# An antibody Fv against a HigB family toxin

Target, a type II toxin-antitoxin system HigB family toxin from the Cyanobacteriota/Melainabacteria group: MEIINETELHSFAKKHSNARKALANWFDITSAAAWKSFAEVRETFRSADYVKQQVVFDIGGNNIRLISSIDCAAQRVYVLEVMTHADYDRWKA

Starting Fv: VH: EVQLVESGGGLVQPGGSLRLSCAASGFTVSKYYIHWVRQAPGKGLEWVASIHALFFLIYYADSVKGRFTISADTSKNTAYLQMNSLRAEDTAVYYCARGGGAYDTPNTLFYWGQGTLVTVSS VL: DIQMTQSPSSLSASVGDRVTITCRASQSISNRLAWYQQKPGKAPKLLIYSASTLQSGVPSRFSGSRSGTDFTLTISSLQPEDFATYYCQQGYTDYLTFGQGTKVEIK

Predicted starting complex, target first:
């Protein structure tokens, strides 16, 4: 998959040193993937969720939420926001 | 085509400094782990340092920690190894190498440069 | 610190021989082991990664296997171009370590 808006990842990793390795791992897995559907996303990331037509990844042992839009036809993952679990609970509420 | 080209090696006195460059082409340097590996004359391979610039991940071998600094400049697509307080035992050919793009191969060295010789001698 | 103990340090073999090189990790490294070939005056070249996966463009006579913390590189039928030094390397930790190398000489 081609990952779009990696500036959001870079900015979050700059502020949150404990997230750096988990985000790098997510980036490497996602860059190498060729997902054709959300079912394949869930095969790769079992905790991934489909909410409001967006894919939400649970990263760093439930500490980080990565909100994305995935275009399987274009083989692109758009990073919309990266936030702490606490911020995600407020965002979803 | 993925390529890595080291430069900046040479002769330097003990206690001196030297900066090595690893110019990358065919990929974006900040999106992969870049590793420095050295080989003293007639000896085996020794890992020196690694960087993943997109995520601010940096690691050093104990033998160089505090003396060497790894960095990357995305605008020049180049990684660097700043070597300070050089010792005779730092004499080696220095290679830069790129890690894999999969989560389980970031520390596997898929592509290597040609190497640059650093000689630390009086 | 993960030590990689490579054996033998050197060997001599004839063209067509089966050659086996072993590498032992001081602790579990999962399958995060690579094998490299280095010829004199050249950079190392990746042969095998993830213990047993053959890198693209590497001849099928090269293979790798794992049993616990013991890893094996096998050359099924040694060729003249296989004269080189071979290194194992663990990438399980972020602090990479290499075996000391095995020099393979053709008789």

HC and LC mark the antibody's heavy and light chain residues, numbered sequentially along each chain; unprefixed residues belong to the target. All structures and outcomes here come from computational prediction, not experiment.

The site is largely helical. HC Leu54, Phe55, Phe56 and Leu57, in CDR-H2, cover a patch including Leu9, His10, Ala13, Leu23, Ala24 and Phe27. Around it, HC Lys31 pairs with Glu6, LC Asp94 pairs with Lys21, and HC Tyr103 lies against Asn25 and Ile29. Each step mutates the reference, meaning the best design so far.

## CDR-H3 and the Asp28 edge

Upon HC Tyr33Arg, Ala102Gly and Pro106Val, the complex is predicted to form more readily. HC Val106 packs against Asp28, which the proline only grazed. HC Gly102 brushes Ala32 as well as Asp28, and HC position 33 makes no lasting contact with either side chain. Replacing proline and adding glycine may let the loop settle closer, though no mutation can be credited individually. All three enter the reference.

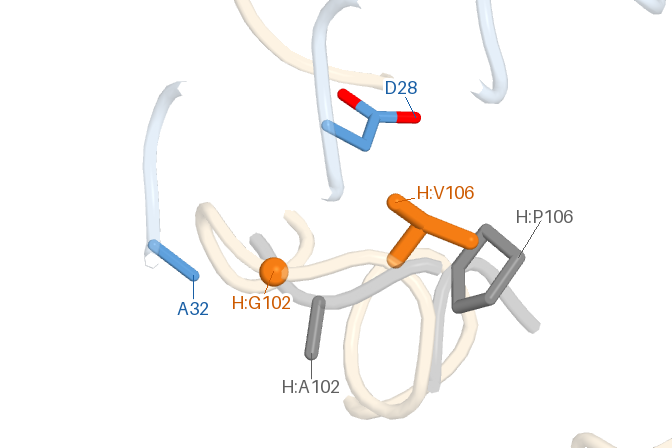
HC Ala102Gly and Pro106Val near Asp28 and Ala32, with old side chains gray, new ones orange and target residues blue. Here and below, any dashes link polar atoms that lie close in one sampled model; the discussion ignores those that don't recur across predictions.

## CDR-H2 and the helical face

For HC Ala53Tyr with Leu57Glu, the predicted binding call is weaker than the reference. HC Tyr53 rests on His10, and HC Tyr103 gains a backbone hydrogen bond with Asp28 while leaving Asn25. However, HC Glu57 only skims Arg20 and Lys21, where leucine packed, and the salt bridge from LC Asp94 to Lys21 disappears. The losses apparently outweigh the gains.

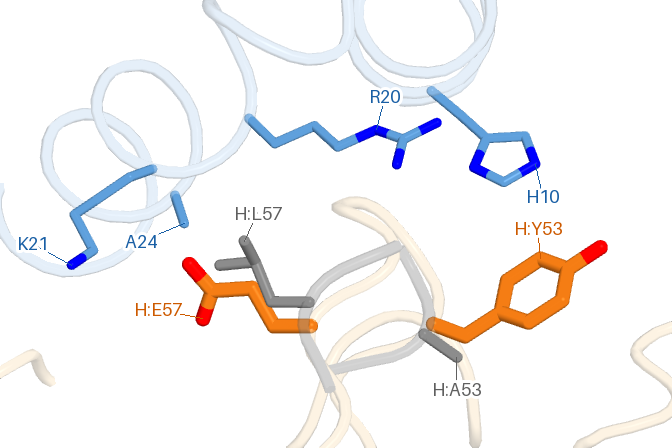
HC Ala53Tyr and Leu57Glu with His10, Arg20, Lys21 and Ala24.

Set against the reference, the HC Phe56Asn and Tyr103Phe variant has far inferior predicted binding. The ring of HC Phe56 spans His10, Ala13, Lys14 and Arg20, whereas the small, polar asparagine hardly reaches Arg20. HC Leu54 also stops packing on His10, and HC Phe103 keeps Asn25 and Ile29 but loses Asp28. Most of the lost contact centres on HC position 56, making it the likelier cause.

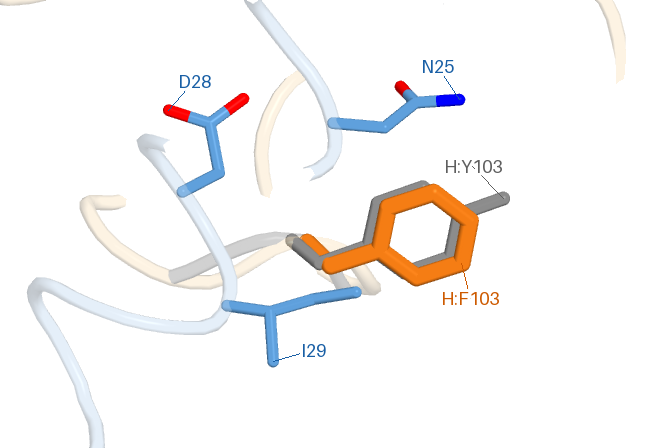
HC Tyr103Phe beside Asn25, Asp28 and Ile29.

With HC Phe56Thr alone, the modelled complex forms far less readily. Threonine retains only Arg20, while HC Leu54 loses its packing on His10 and HC Val106 loses Asp28. This isolates HC position 56 and suggests that its ring both covers the target and steadies other contacts.

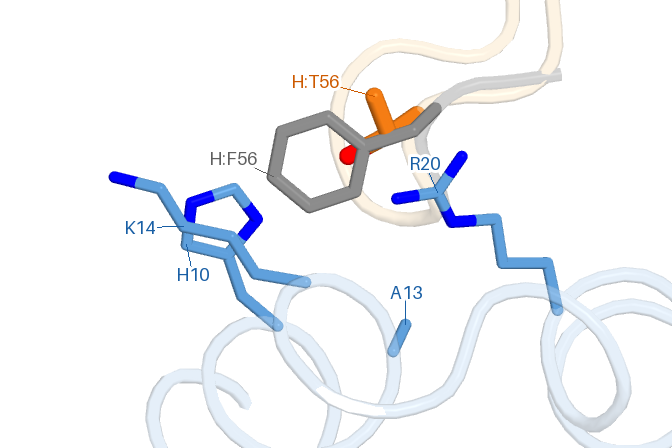
HC Phe56Thr with His10, Ala13, Lys14 and Arg20.

HC Leu54Glu with Leu57Phe gives a predicted binding call far below the reference. No reliable pose emerges, so only the old contacts can guide us. HC Leu54 lies against Glu6, His10 and Phe27, with a backbone hydrogen bond to His10. Glutamate there would plausibly bury a charge beside the like-charged Glu6, and the bulkier HC Phe57 may also fit poorly.

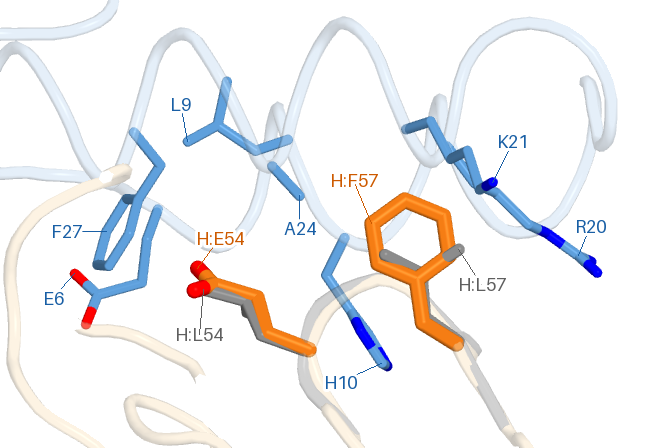
HC Leu54Glu and Leu57Phe, overlaid on the earlier pose, near Glu6, His10, Arg20, Lys21 and Phe27.

## CDR-L1 and the heavy chain contacts

The LC Asn31Ser variant is indistinguishable from the reference in predicted binding. Neither side chain holds a contact with the target, which fits a neutral result. The reference keeps asparagine.

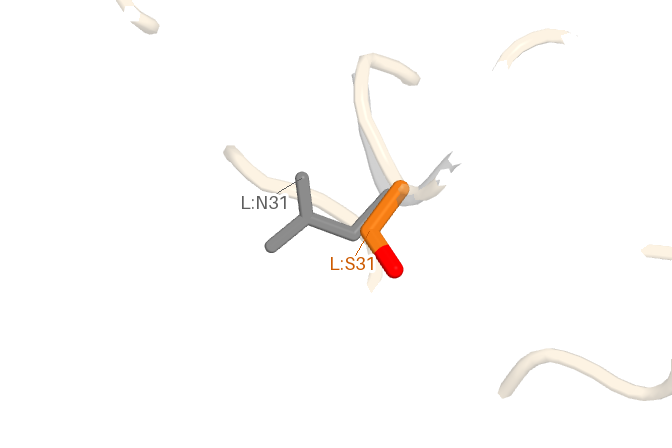
LC Asn31Ser, with no target residue near enough to show.

Upon HC Leu54Phe, Phe56Tyr and Tyr103Asn, the complex is expected to form far less readily. HC Tyr56 keeps the old ring's contacts and adds a hydrogen bond to His10. HC Asn103 hydrogen-bonds to Asn25 but loses Asp28. Meanwhile, HC Phe54 gives up Phe27 and the backbone bond to His10, and HC Lys31 also leaves Phe27. Uncovering that nonpolar ring may cost more than the new hydrogen bonds return, although the three mutations cannot be separated.

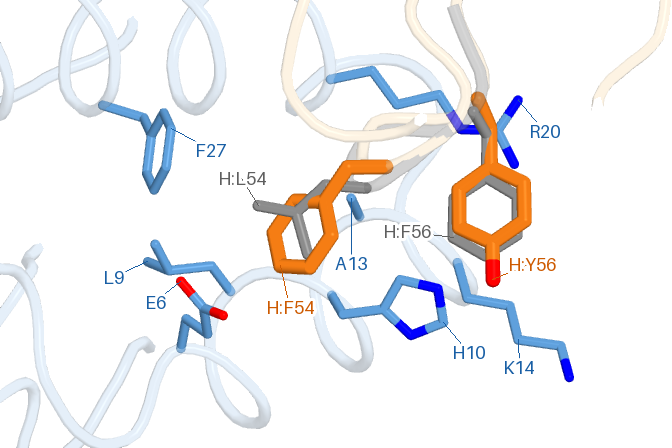
HC Leu54Phe and Phe56Tyr among Glu6, His10, Ala13, Lys14, Arg20 and Phe27.

For HC Leu57Glu by itself, the computed call is weakened binding. Glutamate still packs on Arg20 and Lys21 and adds a hydrogen bond to the Lys21 backbone, yet it forms no salt bridge. Arginine and lysine have long hydrocarbon stems, which leucine probably suits better than a charge that must shed water. This mutation could also account for the earlier decline alongside HC Ala53Tyr.

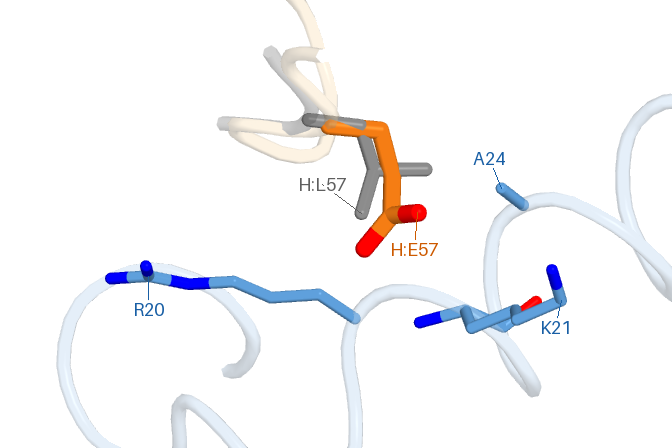
HC Leu57Glu beside Arg20, Lys21 and Ala24.

Compared with the reference, HC Gly101Glu has inferior predicted binding. Glycine lightly touches Asp28, Ser31 and Ala32; glutamate grazes only the first two, and HC Tyr103 loses Asn25. Repulsion from Asp28 or loss of glycine's backbone freedom could be responsible, but these faint contacts do not settle it.

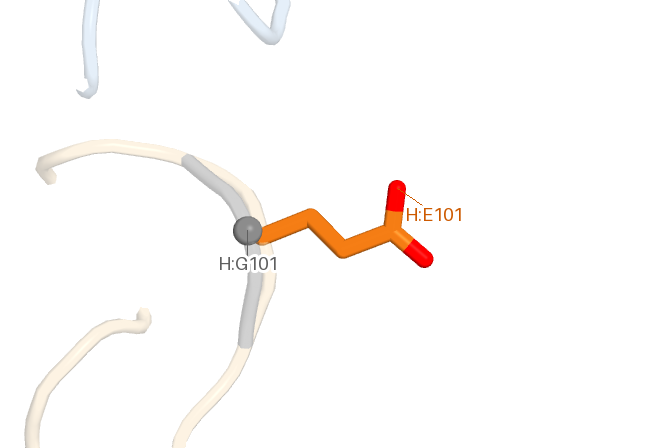
HC Gly101Glu, shown without target residues because none is close enough.

## CDR-H1 and the Glu6 edge

With HC Lys31Arg and Ile58Thr, the modelled complex forms more readily. Arginine preserves the Glu6 salt bridge and the packing on Glu6 and Phe27, then adds a hydrogen bond to the backbone of Ile3, in a strand. Its broad guanidinium group can serve several partners at once. HC position 58 has no stable contact before or after, so arginine is the likelier contributor, though it is not tested alone. Both mutations join the reference.

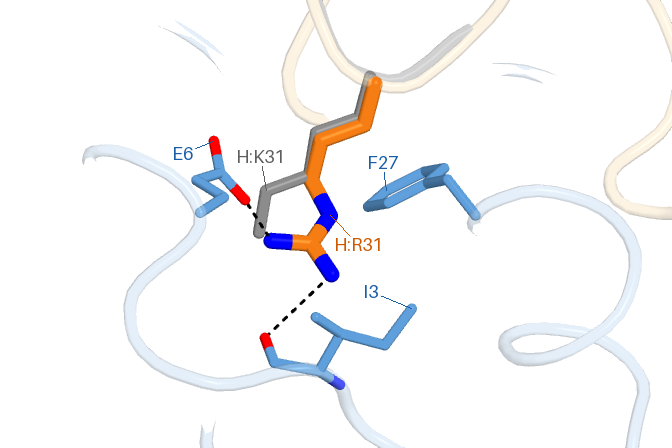
HC Lys31Arg with Ile3, Glu6 and Phe27.

## Around Ala24 and Phe27

For HC His52Tyr, Phe55Tyr and Tyr103Lys, the predicted binding call is greatly weakened. The variant cannot be placed on the target with confidence. In the reference, HC His52 skims Ala24 and Asp28, HC Tyr103 rests on Ile29, and HC Phe55 sits among Leu9, Leu23, Ala24 and Phe27. A hydroxyl may be hard to accommodate in that nonpolar pocket, but any of the three mutations could contribute.

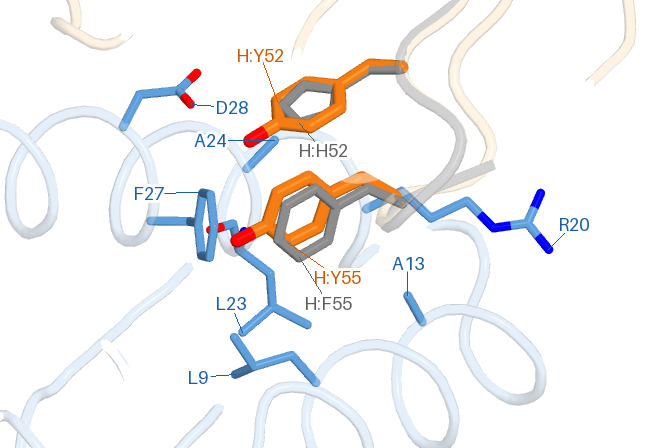
HC His52Tyr and Phe55Tyr, superimposed on the earlier pose, near Leu9, Leu23, Ala24, Phe27 and Asp28.

The HC Phe55Met and Phe56Trp variant falls below the reference in predicted binding. Methionine touches the same four pocket residues, while tryptophan keeps its predecessor's partners and adds hydrogen bonds to His10, including its backbone. The contacts therefore do not explain the decline. Flexible methionine may fill the pocket less well, or tryptophan may be too bulky.

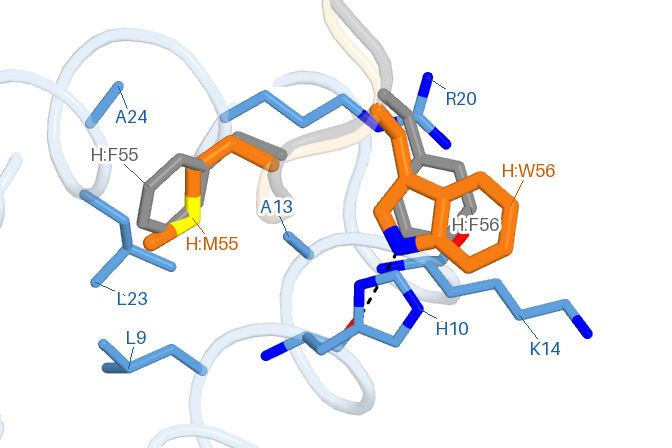
HC Phe55Met and Phe56Trp with Leu9, His10, Ala13, Lys14, Arg20, Leu23 and Ala24.

Upon HC Phe55Tyr and Tyr59Asp, the complex is predicted to form far less readily. Again there is no dependable pose. Aspartate removes a ring that packed on Lys21, which may matter. Still, both variants carrying HC Tyr55 lose their pose, strengthening the suspicion that the pocket disfavors a hydroxyl.

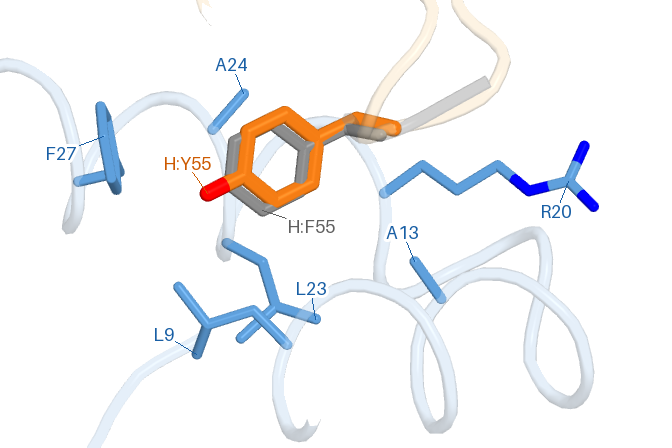
HC Phe55Tyr, laid over the earlier pose, near Leu9, Leu23, Ala24 and Phe27.

## CDR-L1, CDR-H1 and CDR-H2

For LC Asn31Ser, now made in the updated reference, the predicted binding call is essentially unchanged. Both residues again lack a persistent target contact, and asparagine stays.

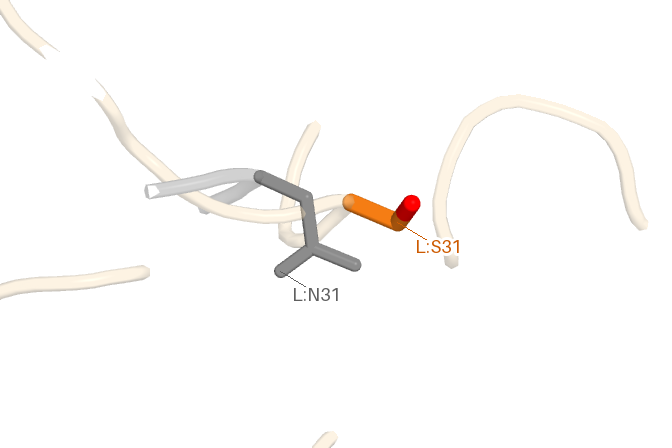
LC Asn31Ser, with no target residue within drawing range.

Set against the reference, HC Arg31Leu with Phe56Val has far inferior computed binding. Leucine keeps Phe27 but cannot make the Glu6 salt bridge or the Ile3 hydrogen bond. Valine, like threonine before it, reaches only Arg20, which suggests that being nonpolar is not enough at HC position 56. Either loss could be costly.

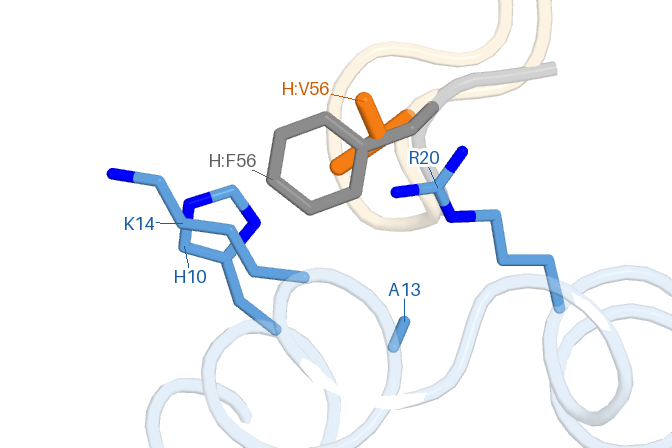
HC Phe56Val with His10, Ala13, Lys14 and Arg20.

With HC His52Tyr alone, the complex is predicted to form more readily. Where histidine only brushed Ala24 and Asp28, tyrosine packs on both and hydrogen-bonds to Asp28. The longer side chain seems to close a gap while bringing a donor to a polar partner. Its earlier poor showing therefore probably reflects the accompanying mutations. This variant becomes the reference.

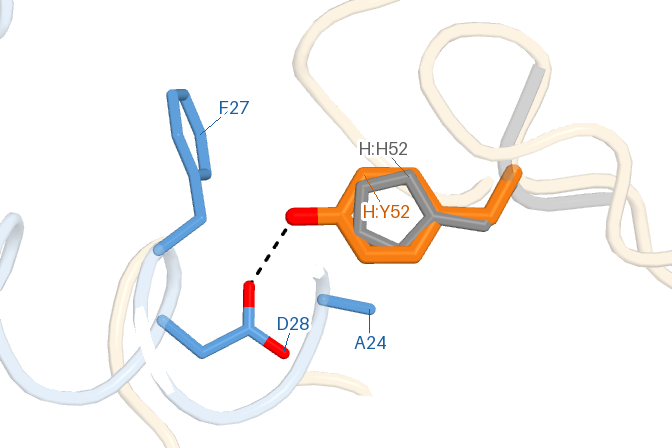
HC His52Tyr beside Ala24, Phe27 and Asp28.

## The whole interface

The best design carries HC Lys31Arg, Tyr33Arg, His52Tyr, Ile58Thr, Ala102Gly and Pro106Val. Its predicted binding is far better than the starting design's, and its interface is modelled with confidence.

Final Fv: VH: EVQLVESGGGLVQPGGSLRLSCAASGFTVSRYRIHWVRQAPGKGLEWVASIYALFFLTYYADSVKGRFTISADTSKNTAYLQMNSLRAEDTAVYYCARGGGGYDTVNTLFYWGQGTLVTVSS VL: DIQMTQSPSSLSASVGDRVTITCRASQSISNRLAWYQQKPGKAPKLLIYSASTLQSGVPSRFSGSRSGTDFTLTISSLQPEDFATYYCQQGYTDYLTFGQGTKVEIK

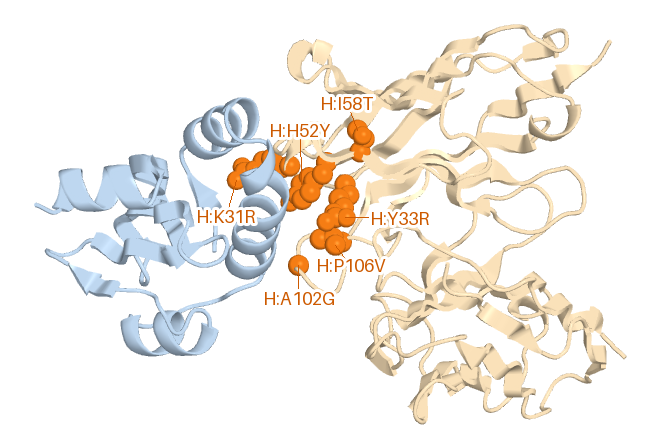
The final complex, with the target pale blue, the antibody pale orange and side chains that differ from the start as orange spheres.

The predictions favor a nonpolar CDR-H2 core: HC Leu54 against His10 and Phe27, HC Phe55 in the Leu9, Leu23, Ala24 and Phe27 pocket, HC Phe56 across His10, Ala13, Lys14 and Arg20, and HC Leu57 along Arg20 and Lys21. At the edges, they favor side chains that combine packing with well-placed polar bonds: HC Arg31 for Glu6 and the Ile3 backbone, and HC Tyr52 for Asp28. HC Tyr103 and Val106 complete the packing around Asp28 and Ile29.

They disfavor small side chains at HC position 56 and glutamate at HC positions 57 and 101. Less certainly, since these mutations come only in combinations, they disfavor replacing HC Leu54 or Tyr103, or adding a hydroxyl at HC position 55. Against this target, extra hydrogen bonds appear to help only when the core's nonpolar fit is preserved.